The target is a bacterial DUF3788 domain-containing protein, and the sequence used here may represent a single domain of it. The site is largely helical, with a hydrophobic patch of phenylalanine, leucine and proline bordered by charged and polar side chains. The binder is an antibody Fv. All structures and effects on binding described here come from computation, not from experiment.

Target sequence: MDWNTLYSKEKSPSMEQVTEYINNSLWTDFNNRIQSTYRTRPWMEYSRCSMQSGWNIKYKKGGKSLCTLYPMQGYFIALVVVGSRELTEAEFLMPQCSDYVQTVFKNTKTGNGQKWLMLDVRDREIMDDVFRLINLRKRIPS

Starting design: VH: QITLKESGPTLVKPTQTLTLTCTFSGFSLSTEFAIDSWIRQPPGKALEWLASITFDYDKSYNPSLKSRLTVTKDTSKNQVVLTMTNMDPVDTATYYCARLIVTMKEYWGQGTLVTVSS VL: DIQMTQSPSSLSTSVGDRVTITCRASQDINKYLAWYQQKPGKAPKLLIYDASKLQSGVASRFSGSGSGTDFTFTISSLQPEDVATYFCQQRAGRHWTFGQGTKLEIK

Here is the predicted structure of the unmutated complex.
Amino acid sequence: MDWNTLYSKEKSPSMEQVTEYINNSLWTDFNNRIQSTYRTRPWMEYSRCSMQSGWNIKYKKGGKSLCTLYPMQGYFIALVVVGSRELTEAEFLMPQCSDYVQTVFKNTKTGNGQKWLMLDVRDREIMDDVFRLINLRKRIPS
Amino acid sequence: QITLKESGPTLVKPTQTLTLTCTFSGFSLSTEFAIDSWIRQPPGKALEWLASITFDYDKSYNPSLKSRLTVTKDTSKNQVVLTMTNMDPVDTATYYCARLIVTMKEYWGQGTLVTVSS
Amino acid sequence: DIQMTQSPSSLSTSVGDRVTITCRASQDINKYLAWYQQKPGKAPKLLIYDASKLQSGVASRFSGSGSGTDFTFTISSLQPEDVATYFCQQRAGRHWTFGQGTKLEIK
């Protein structure tokens, strides 16, 4: 059963229910790592966006978005924004990233100087790359 | 401007552990987005990449040497350190450190010759 | 692991001649290739990055081209100060590899 059928706008999931739905230890590892690295907490939000509607999990620091996470069965999607100020740094890092992340970066159109990267987090290499990209946005005051 | 200098022993006996230090000067903290690398070159032979460490302490190693190599970084001392265990005469080479920064400029130390013999 | 095959291993030519050196990667490395010049007793000097982009302060007679697996380095008109060994380096992924080098001499 898909995520939006299980959890309508009126039926907000708990984080435990999100973890159960994804059923992948990468989800737990990702959440532990982002919370410890940036001293932040998850924020549950409902979206009507046609591309990825439903309940999602946001992480923020200092008023800036770090990522948005979309639950899937067996994996999750991480939305990471590379802003205009970070594009050169992201290009510098691309040779160090997996072929998958390089391909998504290359194929994602730049809108208003930004890239909105939708990354399927299916293995640890991709998760590590997602954190590299989040780190570009960490110009976050304490 | 950034200047790099390799330091450490120039003579090492077989089986000993080599420790080399790369010291950065010229106040390069503003270039924290960098990849720091160790490269060696046996006399008259090709360059061989050994290890790299990124601004966020992500490390990578030459797969054929990985069990013998450790790279660390101490930004408070502006130092990057290479440790290579179980040295052998075939490891005799000039060892370089290098820094690649986000503008794609690359800075090299002058190198240090390390001789491994009994 | 990605192997870099550089050719020729040595080259002897005249001042003013066009010089061409090639590198082939064992797998697709995109544009992530660098070219270095090294003179005896000196550290390598980066000339070209991302296959074709000239490093600042490098003479315009140096150029590079290619993508994927096949790459070319060119000196349009050889000068006496260009006598050196030239290396390619792939920077794709987390494990970097150099070519074996090309020793360039003047006849």
């Amino acid at each position: 059963m898909d995520w939006n059928t299980l959890y309508s706008k009126e039926k907000s999931p708990s984080m435990e229910q999100v973890t159960e739905y994804i059923n992948n230890s990468l989800w737990t590892d990702f959440n532990n790592r982002i919370q410890s690295t940036y001293r932040t907490r998850p924020w549950m939000e409902y979206s009507r966006c046609s591309m990825q509607s439903g309940w999602n999990i946001k992480y923020k620091k200092g008023g800036k978005s770090l990522c948005t996470l979309y639950p899937m069965q067996g994996y999750f999607i991480a939305l990471v924004v590379v802003g205009s100020r970070e594009l050169t740094e992201a290009e510098f890092l691309m040779p160090q990233c997996s072929d998958y992340v390089q391909t998504v970066f290359k194929n994602t159109k730049t809108g208003n100087g930004q890239k909105w990267l939708m990354l399927d987090v299916r293995d640890r290499e991709i998760m590590d790359d997602v954190f590299r990209l989040i780190n570009l946005r960490k110009r976050i005051p304490s | 401007q950034i200047t790099l200098k390799e330091s450490g022993p120039t003579l090492v006996k077989p089986t000993q552990t080599l420790t080399l230090t790369c010291t950065f000067s010229g106040f390069s903290l503003s270039t924290e987005f960098a990849i720091d690398s160790w490269i060696r070159q046996p006399p008259g032979k090709a360059l061989e990449w050994l290890a790299s460490i990124t601004f966020d302490y992500d490390k990578s190693y030459n797969p054929s040497l990985k069990s013998r190599l450790t790279v660390t970084k101490d930004t408070s001392k502006n130092q990057v350190v290479l440790t290579m265990t179980n040295m052998d005469p075939v490891d005799t080479a000039t060892y370089y450190c290098a820094r690649l920064i986000v503008t794609m400029k690359e800075y090299w130390g002058q190198g240090t010759l390390v001789t491994v013999s009994s | 692991d990605i192997q870099m095959t550089q050719s020729p291993s040595s080259l002897s030519t005249s001042v003013g001649d066009r010089v061409t050196i090639t590198c082939r990667a064992s797998q697709d490395i995109n544009k992530y290739l660098a070219w270095y010049q090294q003179k005896p007793g000196k550290a390598p000097k980066l000339l070209i990055y991302d296959a074709s982009k000239l490093q600042s302060g490098v003479a315009s007679r140096f150029s590079g081209s290619g993508s994927g697996t096949d790459f070319t380095f060119t000196i349009s008109s050889l000068q006496p100060e260009d006598v050196a060994t030239y290396f390619c380096q792939q920077r794709a992924g987390r494990h970097w590899t150099f070519g074996q080098g090309t020793k360039l001499e003047i006849k």

Binder residues carry the prefix H: for the heavy chain or L: for the light chain, and residues without a prefix belong to the target. Numbering is sequential along each chain and follows no antibody scheme. Each mutant is made from, and compared with, the best design so far, called the incumbent.

## Mutant 1: H:F33L/L:A92P/L:R94I

In the starting design, H:F33 of CDR-H1 rests against E89, L93 and L136, while in CDR-L3, L:A92 grazes P95 and L:R94 lies near the similarly charged R132. With leucine, proline and isoleucine in their respective places, predicted binding is weaker.

The mutant has no reliable pose from which to read new contacts. Lost aromatic packing or a loop constrained by proline could be responsible, but the effects cannot be separated.

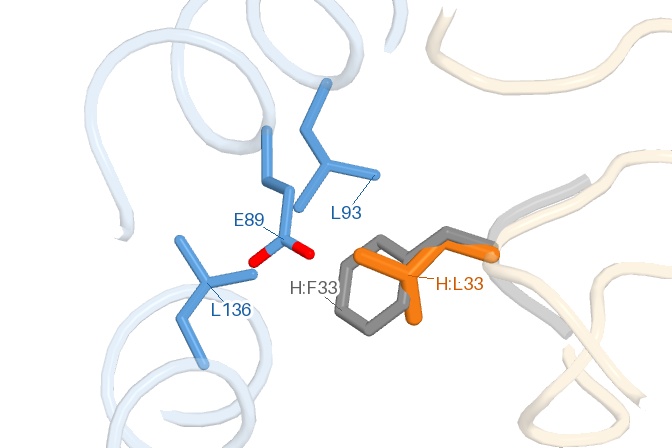
H:F33L is overlaid on the earlier design's pose, with the old side chain gray, the new one orange, and target residues E89, L93 and L136 blue. Here and below, any dashes link polar atoms that lie close in one sampled model; some don't hold up in repeat predictions, and the text doesn't count them.

## Mutant 2: H:D58I

Isoleucine replaces H:D58, a CDR-H2 aspartate that forms a salt bridge with R132. The substitution is predicted to strengthen binding, and this mutant becomes the incumbent.

H:I58 makes only marginal contact with R132, so new packing does not explain the gain. The nearby H:D56 pairs with that arginine in this design, and a second carboxylate may cost more in desolvation and repulsion than it returns.

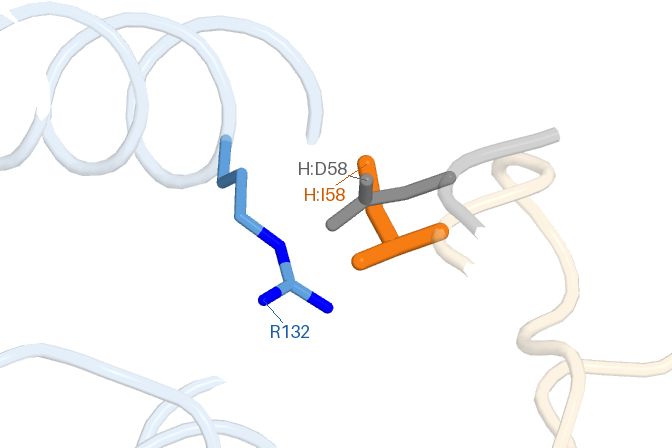
H:D58I is shown beside target residue R132.

## Mutant 3: H:D56R/H:V102L/L:Y32F

These substitutions alter H:D56, the salt-bridge partner of R132; H:V102 of CDR-H3, which contacts T88, E89 and F92; and L:Y32 of CDR-L1, which lies against P95. Predicted binding is much weaker.

No dependable complex emerges. Placing a positive charge beside R132 is a plausible cause, although the bulkier leucine and the missing tyrosine hydroxyl may also contribute.

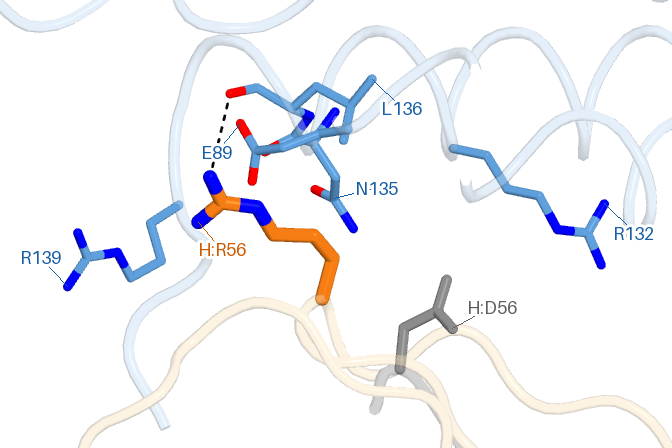
H:D56R is shown with target residues E89, R132, N135, L136 and R139.

## Mutant 4: H:I35S

H:I35 of CDR-H1 sits against F92 and Q96. Changing it to serine is predicted to weaken binding greatly.

The mutant cannot be placed on the target with confidence. A small polar side chain probably leaves part of the F92 ring uncovered, removing hydrophobic contact at the centre of the site.

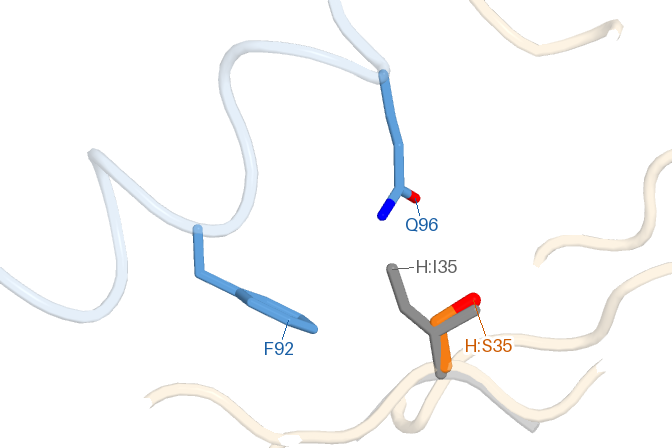
H:I35S appears alongside target residues F92 and Q96.

## Mutant 5: L:Y32Q

Glutamine takes the place of L:Y32, whose side chain meets P95. The result is far weaker predicted binding.

The bound arrangement is uncertain. Aromatic rings often stack favourably on proline, and a flexible amide would be a poor replacement for that flat surface.

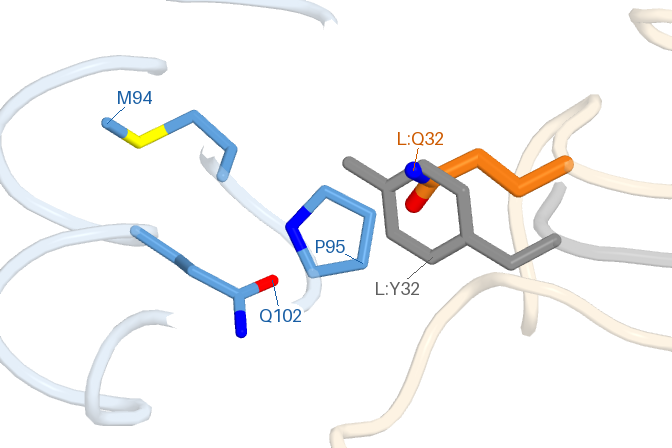
L:Y32Q is shown with target residues M94, P95 and Q102.

## Mutant 6: H:F55Q/L:G93V/L:R94Y

In the incumbent, H:F55 of CDR-H2 contacts L93 and R139, and the backbone of L:G93 hydrogen-bonds to the P95 backbone and to Q96. L:R94 lies against Q96, hydrogen-bonds to its backbone and forms a salt bridge with D129, while remaining close to R132. Together, the three substitutions are predicted to weaken binding sharply.

Without a trustworthy pose, none can be singled out. Glutamine gives up an aromatic ring, valine may distort a backbone shape that glycine adopts easily, and tyrosine cannot keep the salt bridge.

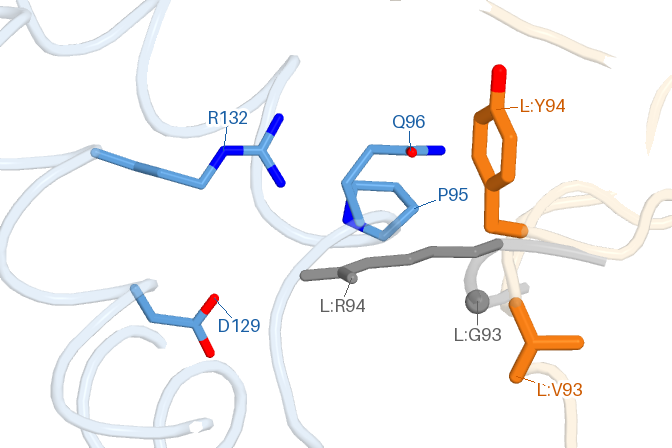
L:R94Y and L:G93V are overlaid on the earlier design's pose, with target residues P95, Q96, D129 and R132.

## Mutant 7: H:I35L

Here H:I35, in contact with F92 and Q96, becomes its isomer leucine. Predicted binding is much weaker than for the incumbent.

No convincing pose is obtained. Since both serine and leucine fare poorly, hydrophobicity alone seems insufficient, and the position probably depends on the β-branched shape of isoleucine.

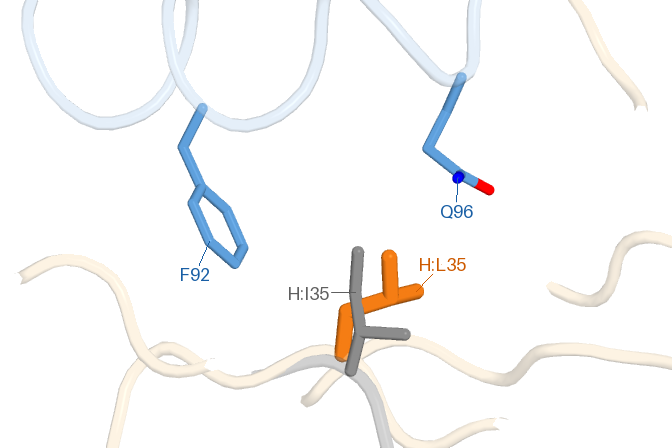
H:I35L is shown next to target residues F92 and Q96.

## Mutant 8: H:F33V

Valine replaces H:F33, which in the incumbent touches E89 and L136. Predicted binding is much stronger, and the new incumbent carries H:F33V/H:D58I.

Although smaller, H:V33 keeps those contacts and also reaches F92 and L93. In CDR-H2, H:F55 gains contact with N135 and L136, and H:D56 with N135. The compact side chain probably lets both loops settle closer to the helices than the ring allows.

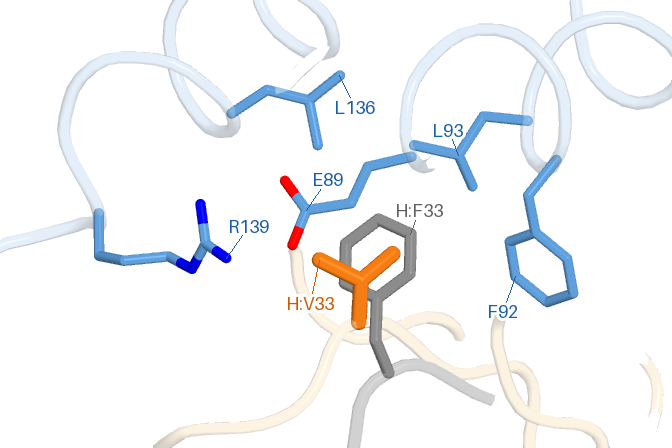
H:F33V is shown among target residues E89, F92, L93, L136 and R139.

## Mutant 9: H:D56N

H:D56 now pairs with R132 and rests against N135. Converting it to the neutral asparagine is predicted to weaken binding severely.

H:N56 still touches N135, but the salt bridge disappears, as does the hydrogen bond from L:G93 to Q96. New contact between H:I58 and R132, and a hydrogen bond from L:R94 to the E125 backbone, do not compensate. The likely problem is that neither H:56 nor H:58 now offers R132 a negative charge.

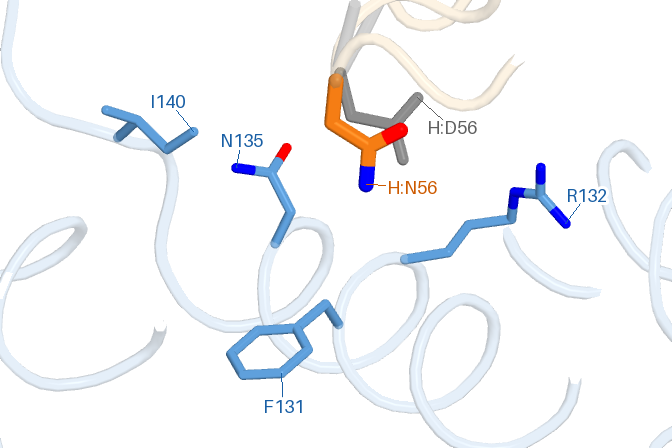
H:D56N appears with target residues F131, R132, N135 and I140.

## Mutant 10: H:A34W

Tryptophan is introduced at H:A34, a CDR-H1 residue that only brushes F92. For this mutant, predicted binding is weaker.

The indole engages F92 no more than alanine does. H:I58 gains contact with R132 and H:T75 with S142, but H:F55 loses N135 and L136, and the H:D56 salt bridge breaks. The added bulk appears to shift the heavy chain away from more useful interactions.

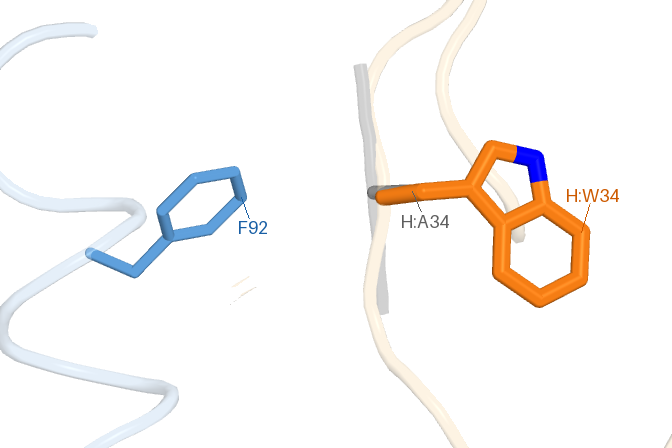
H:A34W is shown beside target residue F92.

## Mutant 11: H:D56T/H:I101L/L:Y32S

This mutant changes H:D56, which engages R132 and N135; H:I101 of CDR-H3, which scarcely reaches F92; and L:Y32, which covers P95. The combination is predicted to weaken binding greatly.

Its pose is unresolved. Losing the carboxylate and the aromatic ring would be consistent with mutants 9 and 5, but the share of each substitution, including H:I101L, is unknown.

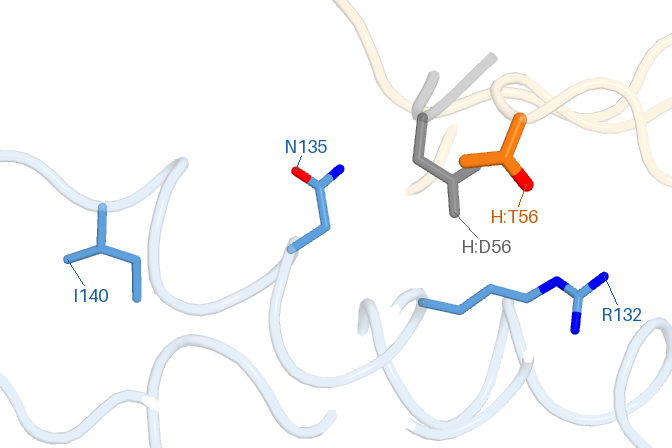
H:D56T is shown with target residues R132, N135 and I140.

## Mutant 12: H:T54L/H:D56N/H:I58D

All three substitutions fall in CDR-H2, and the last restores the starting residue. In the incumbent, H:T54 grazes Q96, H:D56 pairs with R132 and touches N135, and H:I58 lightly contacts R33 and R132. Predicted binding is stronger, so this mutant becomes the incumbent, retaining H:V33.

H:D58 takes over the salt bridge, and H:L54 lies against R132. H:N56 both touches N135 and hydrogen-bonds to it, while L:R94 loses its packing against Q96. The contrast with mutant 9 suggests that asparagine suits H:56 once a neighbour supplies the charge, although no single substitution can be credited with the gain.

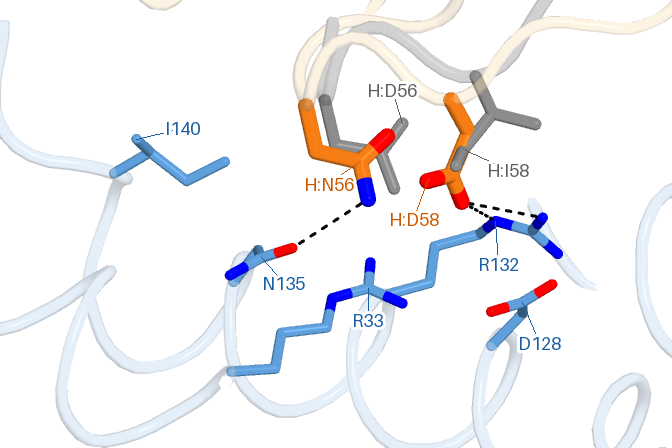
H:D56N and H:I58D are shown with target residues R33, D128, R132, N135 and I140.

## Mutant 13: H:V33W

H:V33, nestled among E89, F92, L93 and L136, is exchanged for tryptophan. Predicted binding becomes far weaker.

H:W33 keeps E89 and L136 and reaches R139, but no longer meets F92 or L93. H:L54 also parts from R132, and H:F55 from N135 and L136. The large ring probably cannot fit where valine sits and props the neighbouring loop away from the target.

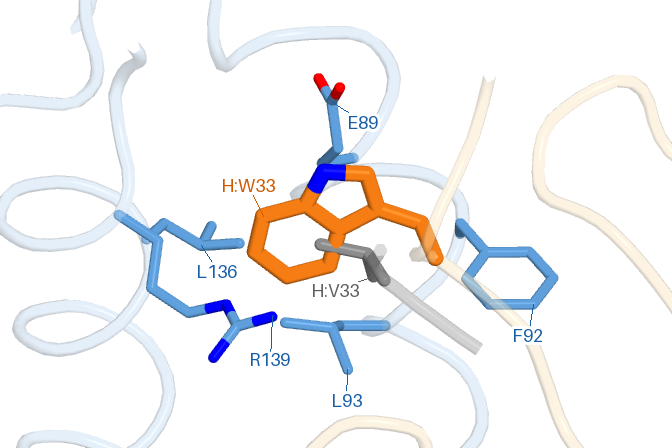
H:V33W appears among target residues E89, F92, L93, L136 and R139.

## Mutant 14: H:V33Y

Tyrosine replaces the same valine, with its contacts to E89, F92, L93 and L136. This substitution is predicted to weaken binding by a wide margin.

Like tryptophan, H:Y33 touches E89, L136 and R139 and misses F92 and L93. H:F55 loses N135 and R139, and the hydrogen bond from H:N56 to N135 is gone. With phenylalanine, tryptophan and tyrosine all ranking well below valine, excess size is the likeliest explanation.

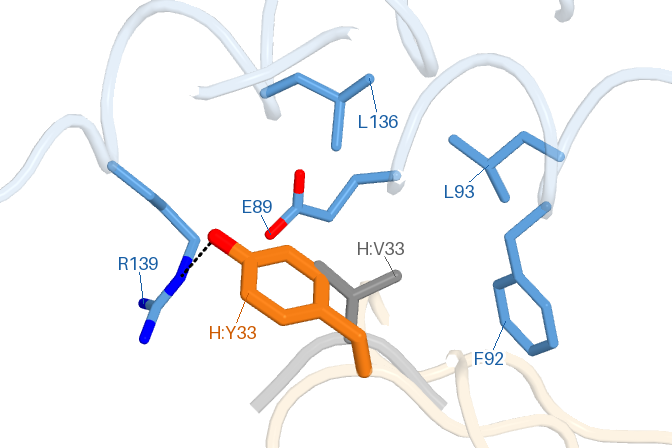
H:V33Y is shown with target residues E89, F92, L93, L136 and R139.

## The final design and what the predictions favour

The best design overall is mutant 12, which differs from the start by H:F33V/H:T54L/H:D56N. Its interface is modelled with confidence, and its predicted binding is much stronger than that of the starting design.

Final design: VH: QITLKESGPTLVKPTQTLTLTCTFSGFSLSTEVAIDSWIRQPPGKALEWLASILFNYDKSYNPSLKSRLTVTKDTSKNQVVLTMTNMDPVDTATYYCARLIVTMKEYWGQGTLVTVSS VL: DIQMTQSPSSLSTSVGDRVTITCRASQDINKYLAWYQQKPGKAPKLLIYDASKLQSGVASRFSGSGSGTDFTFTISSLQPEDVATYFCQQRAGRHWTFGQGTKLEIK

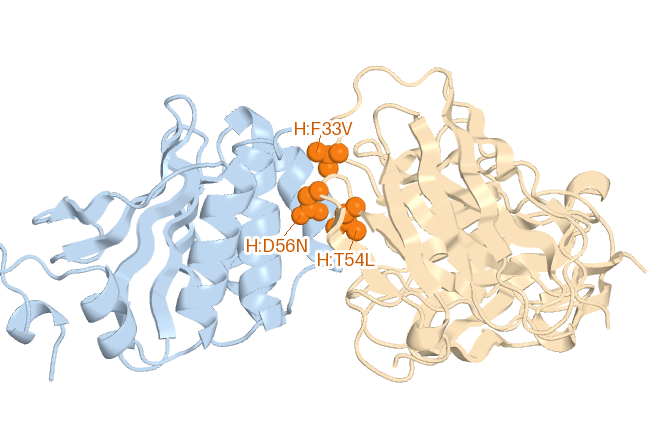
The final complex is shown with the target pale blue, the binder pale orange, and the side chains that differ from the start as orange spheres.

The predictions favour a close hydrophobic fit over F92, L93 and L136. A compact valine suits H:33, and isoleucine is preferred to leucine or serine at H:35. H:L100, H:V102 and H:M104 surround F92, while H:F55 spans L93, N135, L136 and R139, although none of these binder residues is varied alone. On the light chain, the favoured arrangement sets the aromatic L:Y32 against P95 and keeps the backbone hydrogen bonds of L:G93 to P95 and Q96.

At the polar edge, the predictions favour a CDR-H2 aspartate paired with R132, supplied from either H:56 or H:58. The best combination places it at H:58, with leucine at H:54 against the same arginine and asparagine at H:56 hydrogen-bonded to N135. They disfavour leaving R132 without that acidic partner, placing aromatic rings at H:33 or tryptophan at H:34, reshaping H:I35, and trading the ring of L:Y32 for a flexible polar side chain.